The target is an integration host factor-like helix-two turn-helix domain-containing protein from Collinsella intestinalis.

Target sequence: MSGVLPELTTDQRDAALRKAIEARRERAAAKEAIKAGTVRPAEIIRAPEGPYSKMRLFEFLTACPGIGPTTARKIIVALGVGEGRRLRGLGPRQKSRLAEAVTAIANGEPASSAICRAIES

Starting minibinder sequence: MEARIRSIRYPRNPRGSRYYKIIVLYELKLPSGEKKRVFMVLPGVPRRKYRKVKRELRKRKREKGLTFERQKKIFSKYADYEIYNLD

Modelled complex:
Amino acid sequence: MSGVLPELTTDQRDAALRKAIEARRERAAAKEAIKAGTVRPAEIIRAPEGPYSKMRLFEFLTACPGIGPTTARKIIVALGVGEGRRLRGLGPRQKSRLAEAVTAIANGEPASSAICRAIES
Amino acid sequence: MEARIRSIRYPRNPRGSRYYKIIVLYELKLPSGEKKRVFMVLPGVPRRKYRKVKRELRKRKREKGLTFERQKKIFSKYADYEIYNLD
Repeated sequence: MSGVLPELTTDQRDAALRKAIEARRERAAAKEAIKAGTVRPAEIIRAPEGPYSKMRLFEFLTACPGIGPTTARKIIVALGVGEGRRLRGLGPRQKSRLAEAVTAIANGEPASSAICRAIES
Repeated sequence: MEARIRSIRYPRNPRGSRYYKIIVLYELKLPSGEKKRVFMVLPGVPRRKYRKVKRELRKRKREKGLTFERQKKIFSKYADYEIYNLD
């Protein structure tokens, strides 16, 4: 058995593929939990754990009820961060602004009002 | 149409940045009397112009009567901008 090859073996490649599929499945389940209301987005924002910590802002926001792609993009721009930013990469003030915006929309406020409050807070 | 600055945000920039971001929330008064909200993003104000732009924004926030087109023209001298409609 040669373990001196620098490239991945077939078994290592298959294991890596399985991990990728599991991660994708876990992320999808995390998004479904947000959509179903089994987790609170504001709580996730304050302490993102597991699949949520690696989740990009756009992906996270579009999973939130009442937040579509256009609204998500506006929230991200209003935060002053790049669209590729992950939840774990937000500072405390950015997390507070995001949590306020998401909570306002969940409470039935128009997205425009929620974004204005996030900018002004 | 008349434009009033409601708020200005200065997001934190990475250390050593040569370009700074500014976000400006505007309230526009349409001829109908209806109000509309937009925010202007100046995504890359050159560092050497940053103080001037901040001073200009503070001045324009205290003033009334400027049209949105006039405001855009004033700030286009300093940096590119993007407009996002909220409504």

All structures and binding effects described here were predicted by computation, not measured in a laboratory.

## Variant 1

Pro11Tyr and Phe39Arg changed a binder loop residue touching target Gly80 and a strand residue packed against target Lys74, Val77, Ala78, Ile115 and Ile119. In summary, the prediction was a large setback. No reliable complex emerged, possibly because arginine brought charge onto a mostly nonpolar patch. The starting design remained the baseline.

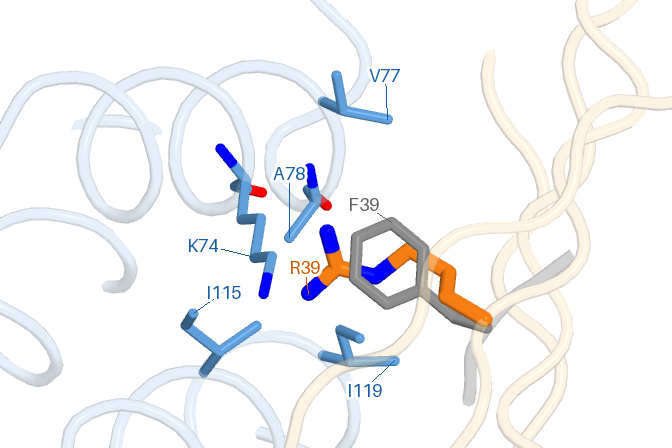
Phe39Arg overlaid on the earlier pose near target Val77, Ala78 and Ile119, with the old side chain gray, the new one orange and target residues blue. In every panel, a dashed line is a polar contact in that particular model; the discussion ignores those that don't recur across predictions.

## Variant 2

Phe39Met replaced the same ring, while Asp87Glu lengthened the binder's last residue, which hydrogen-bonded to target Ser112. Put simply, the pair was predicted to bind much more tightly. Met39 retained target Val77, Ala78 and Ile119, whereas Glu87 only grazed Lys74 and Ser112. Flexible methionine may have fitted the helical surface better, although neither substitution was tested alone. This became the baseline.

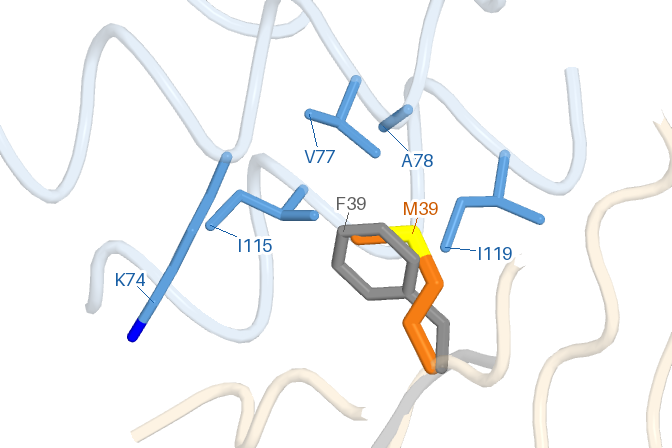
Phe39Met beside target Val77, Ala78 and Ile119.

## Variant 3

Ile23Phe enlarged a strand residue resting on target Ala78 and Ile119, and Asn85Ala shortened one whose backbone hydrogen-bonded to target Lys74. Predicted recognition was far poorer than in the baseline. The binder could not be placed confidently. Since alanine retains the backbone groups, a poorly fitting ring at 23 seemed the likelier cause.

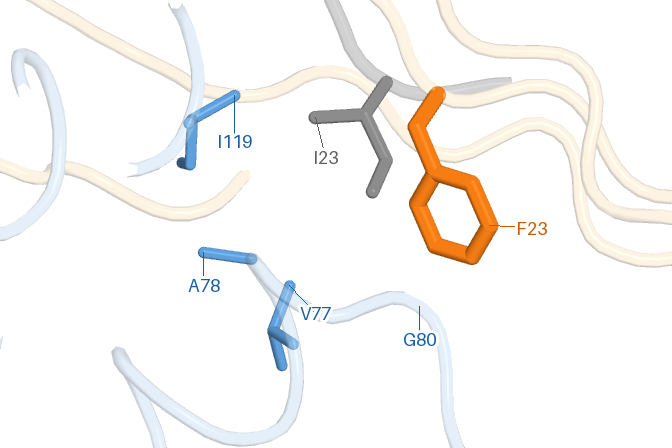
Ile23Phe near target Ala78 and Ile119.

## Variant 4

Lys59Arg and Gly65Ile altered binder helix and loop positions without steady target contacts. The computed result was essentially neutral. Neither new side chain engaged the target, which probably explained the indifference, and neither was kept.

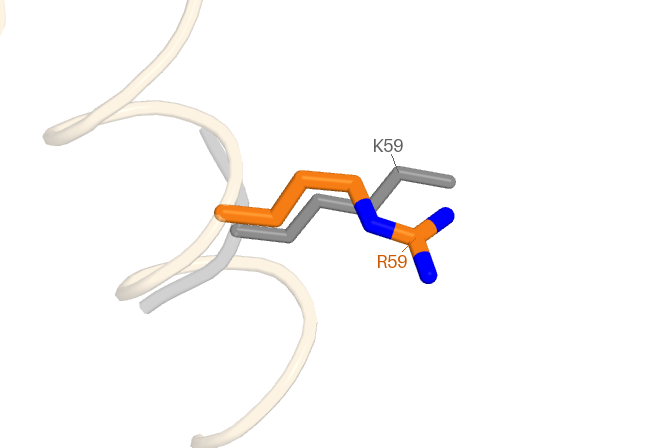
Lys59Arg, with no target residue close enough to draw.

## Variant 5

Leu86Asn and Glu87Lys changed the binder's tail, where leucine packed on target Ser112 and Ile115 and glutamate brushed Lys74 and Ser112. The variant was expected to stick much less tightly. Its pose was uncertain. Asparagine may have sacrificed nonpolar packing, while lysine may have repelled target Lys74.

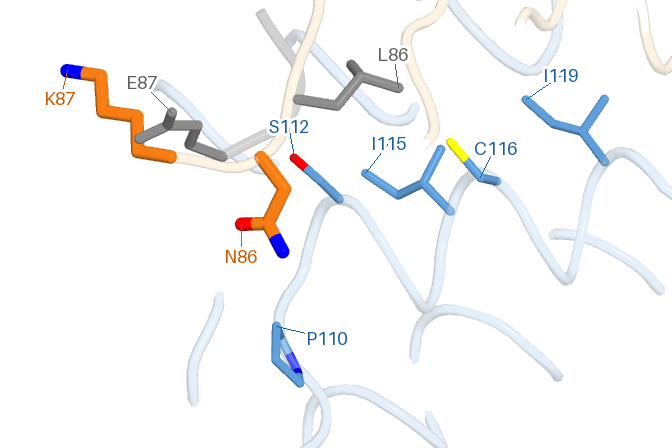
Leu86Asn and Glu87Lys near target Ser112 and Ile115.

## Variant 6

Leu86Arg replaced that leucine again, alongside Arg9Lys. The binder's strand residue Arg9 hydrogen-bonded to the backbone of target Ala78 and Leu79 and packed on Ile119 and the like-charged Arg97. Modelled recognition fell far below the baseline. No dependable arrangement was found, perhaps because a charged residue at 86 suited target Ile115 poorly.

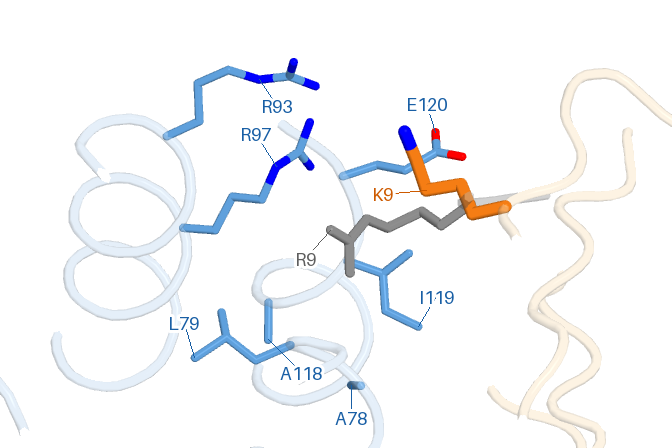
Arg9Lys near target Ala78, Leu79, Arg97 and Ile119.

## Variant 7

Met39Trp enlarged the residue covering target Val77, Ala78 and Ile119, and Leu86Ile reshaped the one against target Ser112 and Ile115. Together they were a major predicted setback. The model settled on no clear complex. Both replacements were hydrophobic, suggesting a problem of shape: tryptophan's bulk, isoleucine's branching near the backbone, or both.

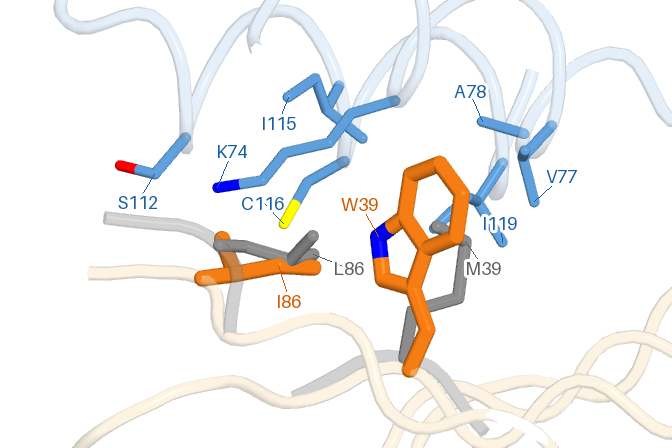
Met39Trp and Leu86Ile overlaid on the earlier pose near target Val77, Ile115 and Ile119.

## Variant 8

Met39Tyr put a ring on the same nonpolar patch, while Glu87Met removed a charge lying lightly against target Lys74 and Ser112. In short, predicted binding was much weaker. Docking became unreliable. Tyrosine's rigid ring and polar hydroxyl may have fitted badly, though the lost acid could also have mattered.

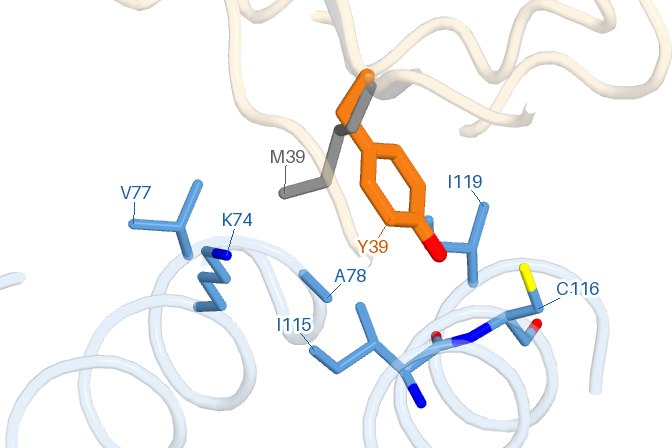
Met39Tyr overlaid on the earlier pose near target Val77, Ala78 and Ile119.

## Variant 9

Ile23Trp and Leu25Arg changed neighbors on one binder strand. Isoleucine touched target Ala78 and Ile119, and leucine touched Cys116, Ile119 and Glu120. Computed recognition was far worse than the baseline's. No convincing pose remained. Although arginine might have paired with target Glu120, bulk and charge probably disrupted the packing around Ile119.

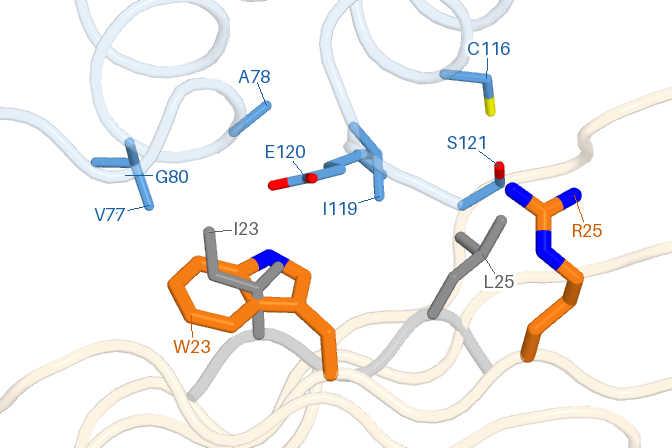
Ile23Trp and Leu25Arg near target Ala78, Cys116, Ile119 and Glu120.

## Variant 10

Leu25Phe enlarged the residue on target Cys116, Ile119 and Glu120, and Asn85Ser changed the backbone partner of target Lys74. The prediction amounted to a setback. Phe25 touched target Ala78 and Glu120, while Ser85 scarcely reached Lys74. Binder Ser7 and Glu87 gained hydrogen bonds to target Glu120 and Lys74, respectively, but binder positions 9, 25 and 39 all lost target Ile119. The ring may have levered the sheet off that residue.

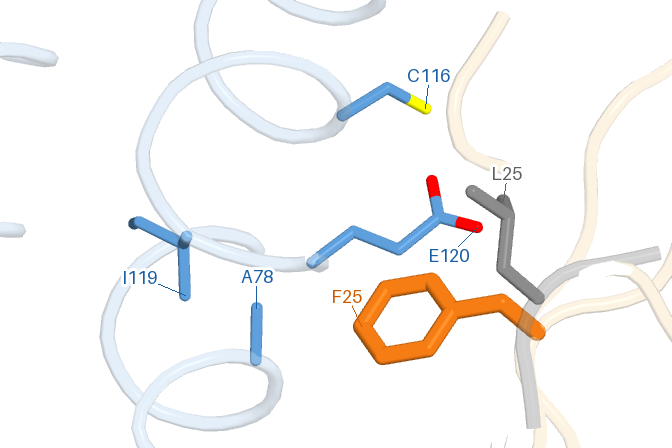
Leu25Phe near target Ala78, Cys116, Ile119 and Glu120.

## Variant 11

Arg37Pro changed a strand residue packed on target Cys116, and Lys64Gly changed a loop residue with no lasting target contact. Put simply, the binder was predicted to hold more tightly. Pro37 still touched target Cys116, which binder Arg6 now reached too. Compact, rigid proline may have made room or steadied the strand, but its effect was not separated from glycine's. Both substitutions entered the baseline.

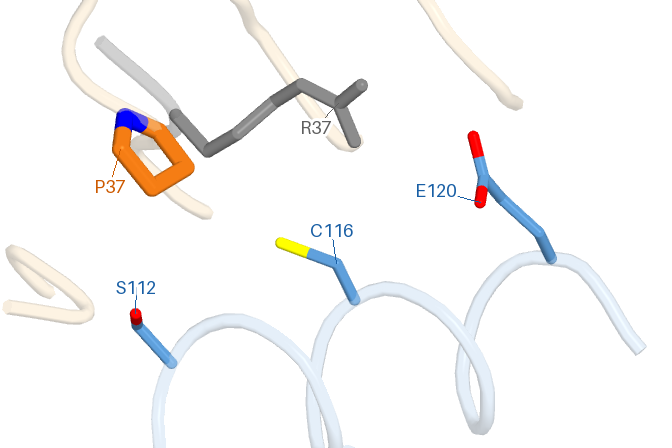
Arg37Pro near target Ser112, Cys116 and Glu120.

## Variant 12

Ile23Thr made the contact with target Ala78 smaller and more polar, while Leu86Phe enlarged the contact with target Ser112 and Ile115. Predicted recognition dropped far below the baseline. The binder's placement was unresolved, plausibly through lost nonpolar surface at 23 or crowding at 86.

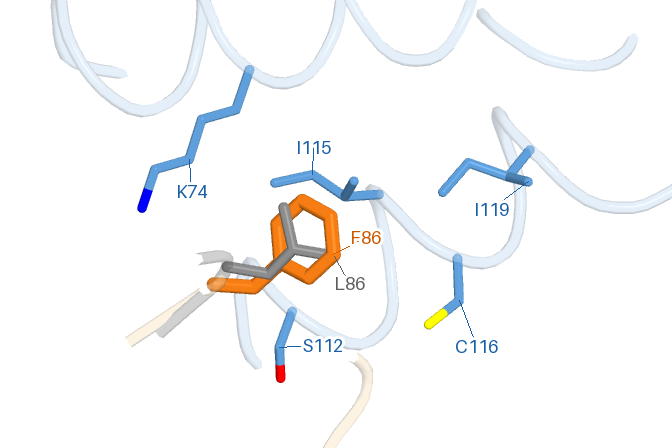
Leu86Phe near target Ser112 and Ile115.

## Variant 13

Arg9Lys returned with Lys59Arg. Binder Arg9 hydrogen-bonded to the backbone of target Ala78 and packed on Arg97 and Ile119, whereas Lys59 had no steady partner. Overall, the predicted change was about neutral. Lys9 kept the hydrogen bond and the Ile119 contact, remaining near target Arg97 without packing on it, and binder Pro11 gained target Gly80. Lysine's apparent adequacy implicated Leu86Arg in variant 6. The baseline was unchanged.

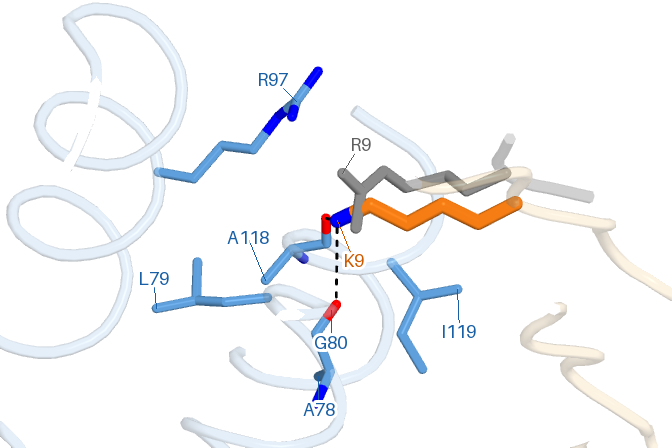
Arg9Lys near target Ala78, Arg97 and Ile119.

## Variant 14

Arg9Lys, at the same hydrogen-bonding position, was now paired with Ile23Lys, at the residue resting on target Ala78. The pair was expected to bind far less tightly. No trustworthy complex formed. Because Lys9 had just been tolerated, the likely cause was Lys23, whose charge suited alanine's methyl group poorly.

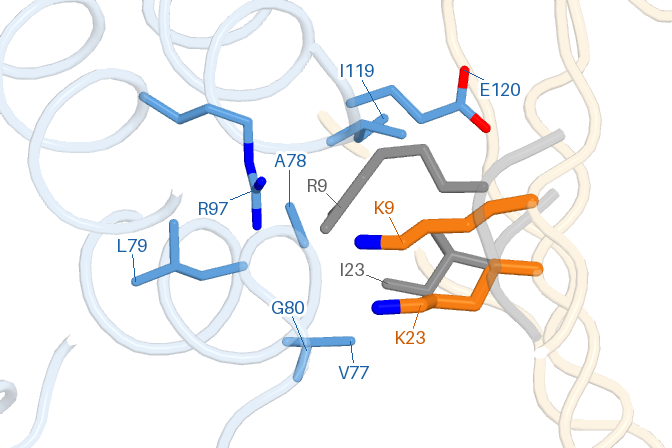
Arg9Lys and Ile23Lys near target Ala78, Arg97 and Ile119.

## Variant 15

Leu25Phe and Pro37Lys replaced residues that both touched target Cys116, with leucine also covering Ile119 and Glu120. Modelled recognition was much poorer than in the baseline. Lys37 retained target Cys116, but Phe25 kept only Glu120. Binder Arg6 lost target Cys116, and binder Arg9 lost Ile119 and its hydrogen bond to Ala78. New contacts with target Glu120 and Gly80 apparently did not compensate. As in variant 10, the ring seemed to shift the sheet away from Ile119.

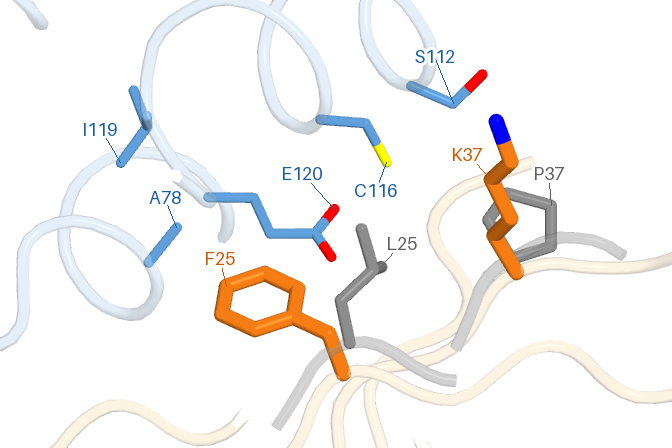
Leu25Phe and Pro37Lys near target Cys116, Ile119 and Glu120.

## Variant 16

Met39Tyr and Tyr84Gln changed strand residues that both packed on target Val77, with methionine also touching Ala78 and Ile119. The computed outcome was a large setback. The pose was again indeterminate. Both substitutions probably made the covering of target Val77 too polar.

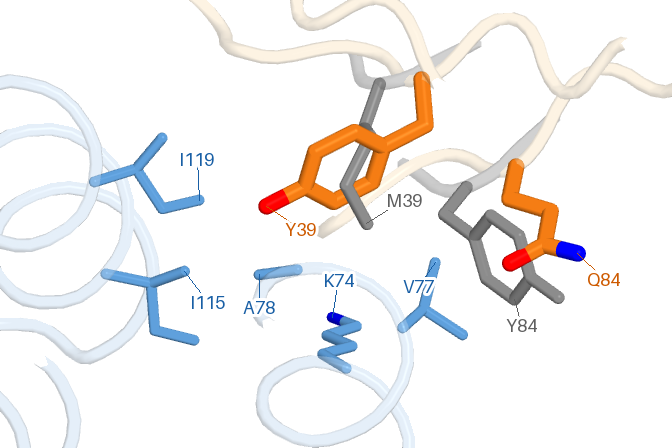
Met39Tyr and Tyr84Gln near target Val77, Ala78 and Ile119.

## Variant 17

Arg6Leu and Pro37Ala changed residues packed on target Cys116, the arginine also forming a salt bridge with target Glu120. In short, predicted binding weakened greatly. Neither replacement held a steady contact, and binder Arg9 lost its hydrogen bond to target Ala78. Leucine could not pair with glutamate, and alanine was probably too short to reach the cysteine.

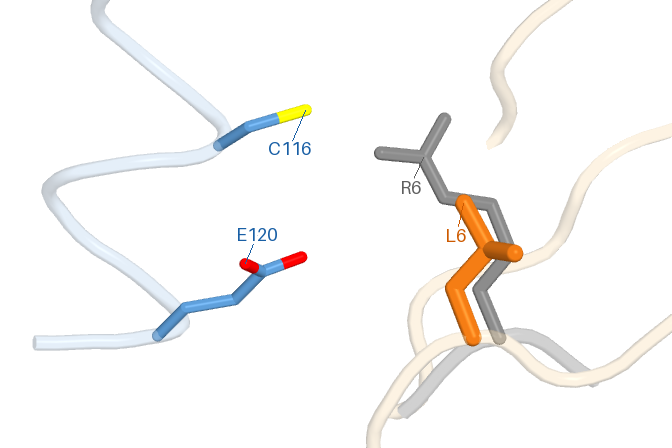
Arg6Leu near target Cys116 and Glu120.

## The final design

Variant 11 was the best overall, carrying Arg37Pro, Phe39Met, Lys64Gly and Asp87Glu. Its interface was modelled confidently, and its predicted binding far surpassed that of the starting design.

Final sequence: MEARIRSIRYPRNPRGSRYYKIIVLYELKLPSGEKKPVMMVLPGVPRRKYRKVKRELRKRKREGGLTFERQKKIFSKYADYEIYNLE

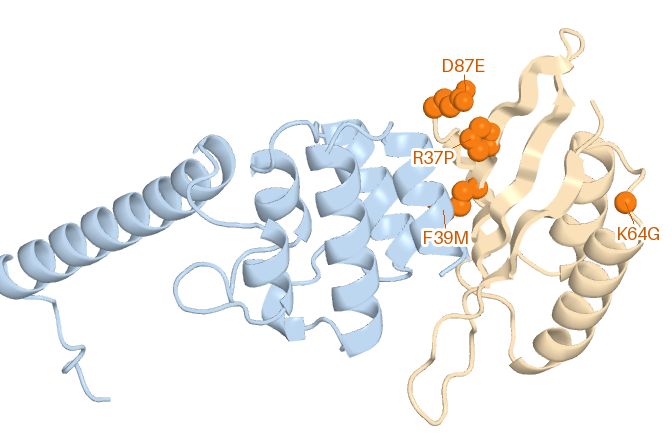
The final complex, with the target pale blue, the binder pale orange and the substituted side chains as orange spheres.

## What the target favors

The predictions favored medium-sized nonpolar side chains against the target's helical patch of Val77, Ala78, Ile115, Cys116 and Ile119. The binder supplied Ile23, Leu25, Met39 and Leu86, supported by Pro37 on target Cys116 and Tyr84 on target Val77.

At the rim, the favored design paired binder Arg6 with target Glu120 and the backbone of binder Asn85 with target Lys74. Either arginine or lysine at binder position 9 could hydrogen-bond to the backbone of target Ala78, and Glu87 lay against target Ser112.

The predictions disfavored variants with aromatic, polar or charged replacements at binder positions 23, 25, 39 and 86, and the variant lacking the Arg6 salt bridge. Because substitutions came in pairs, these individual preferences remained inferences.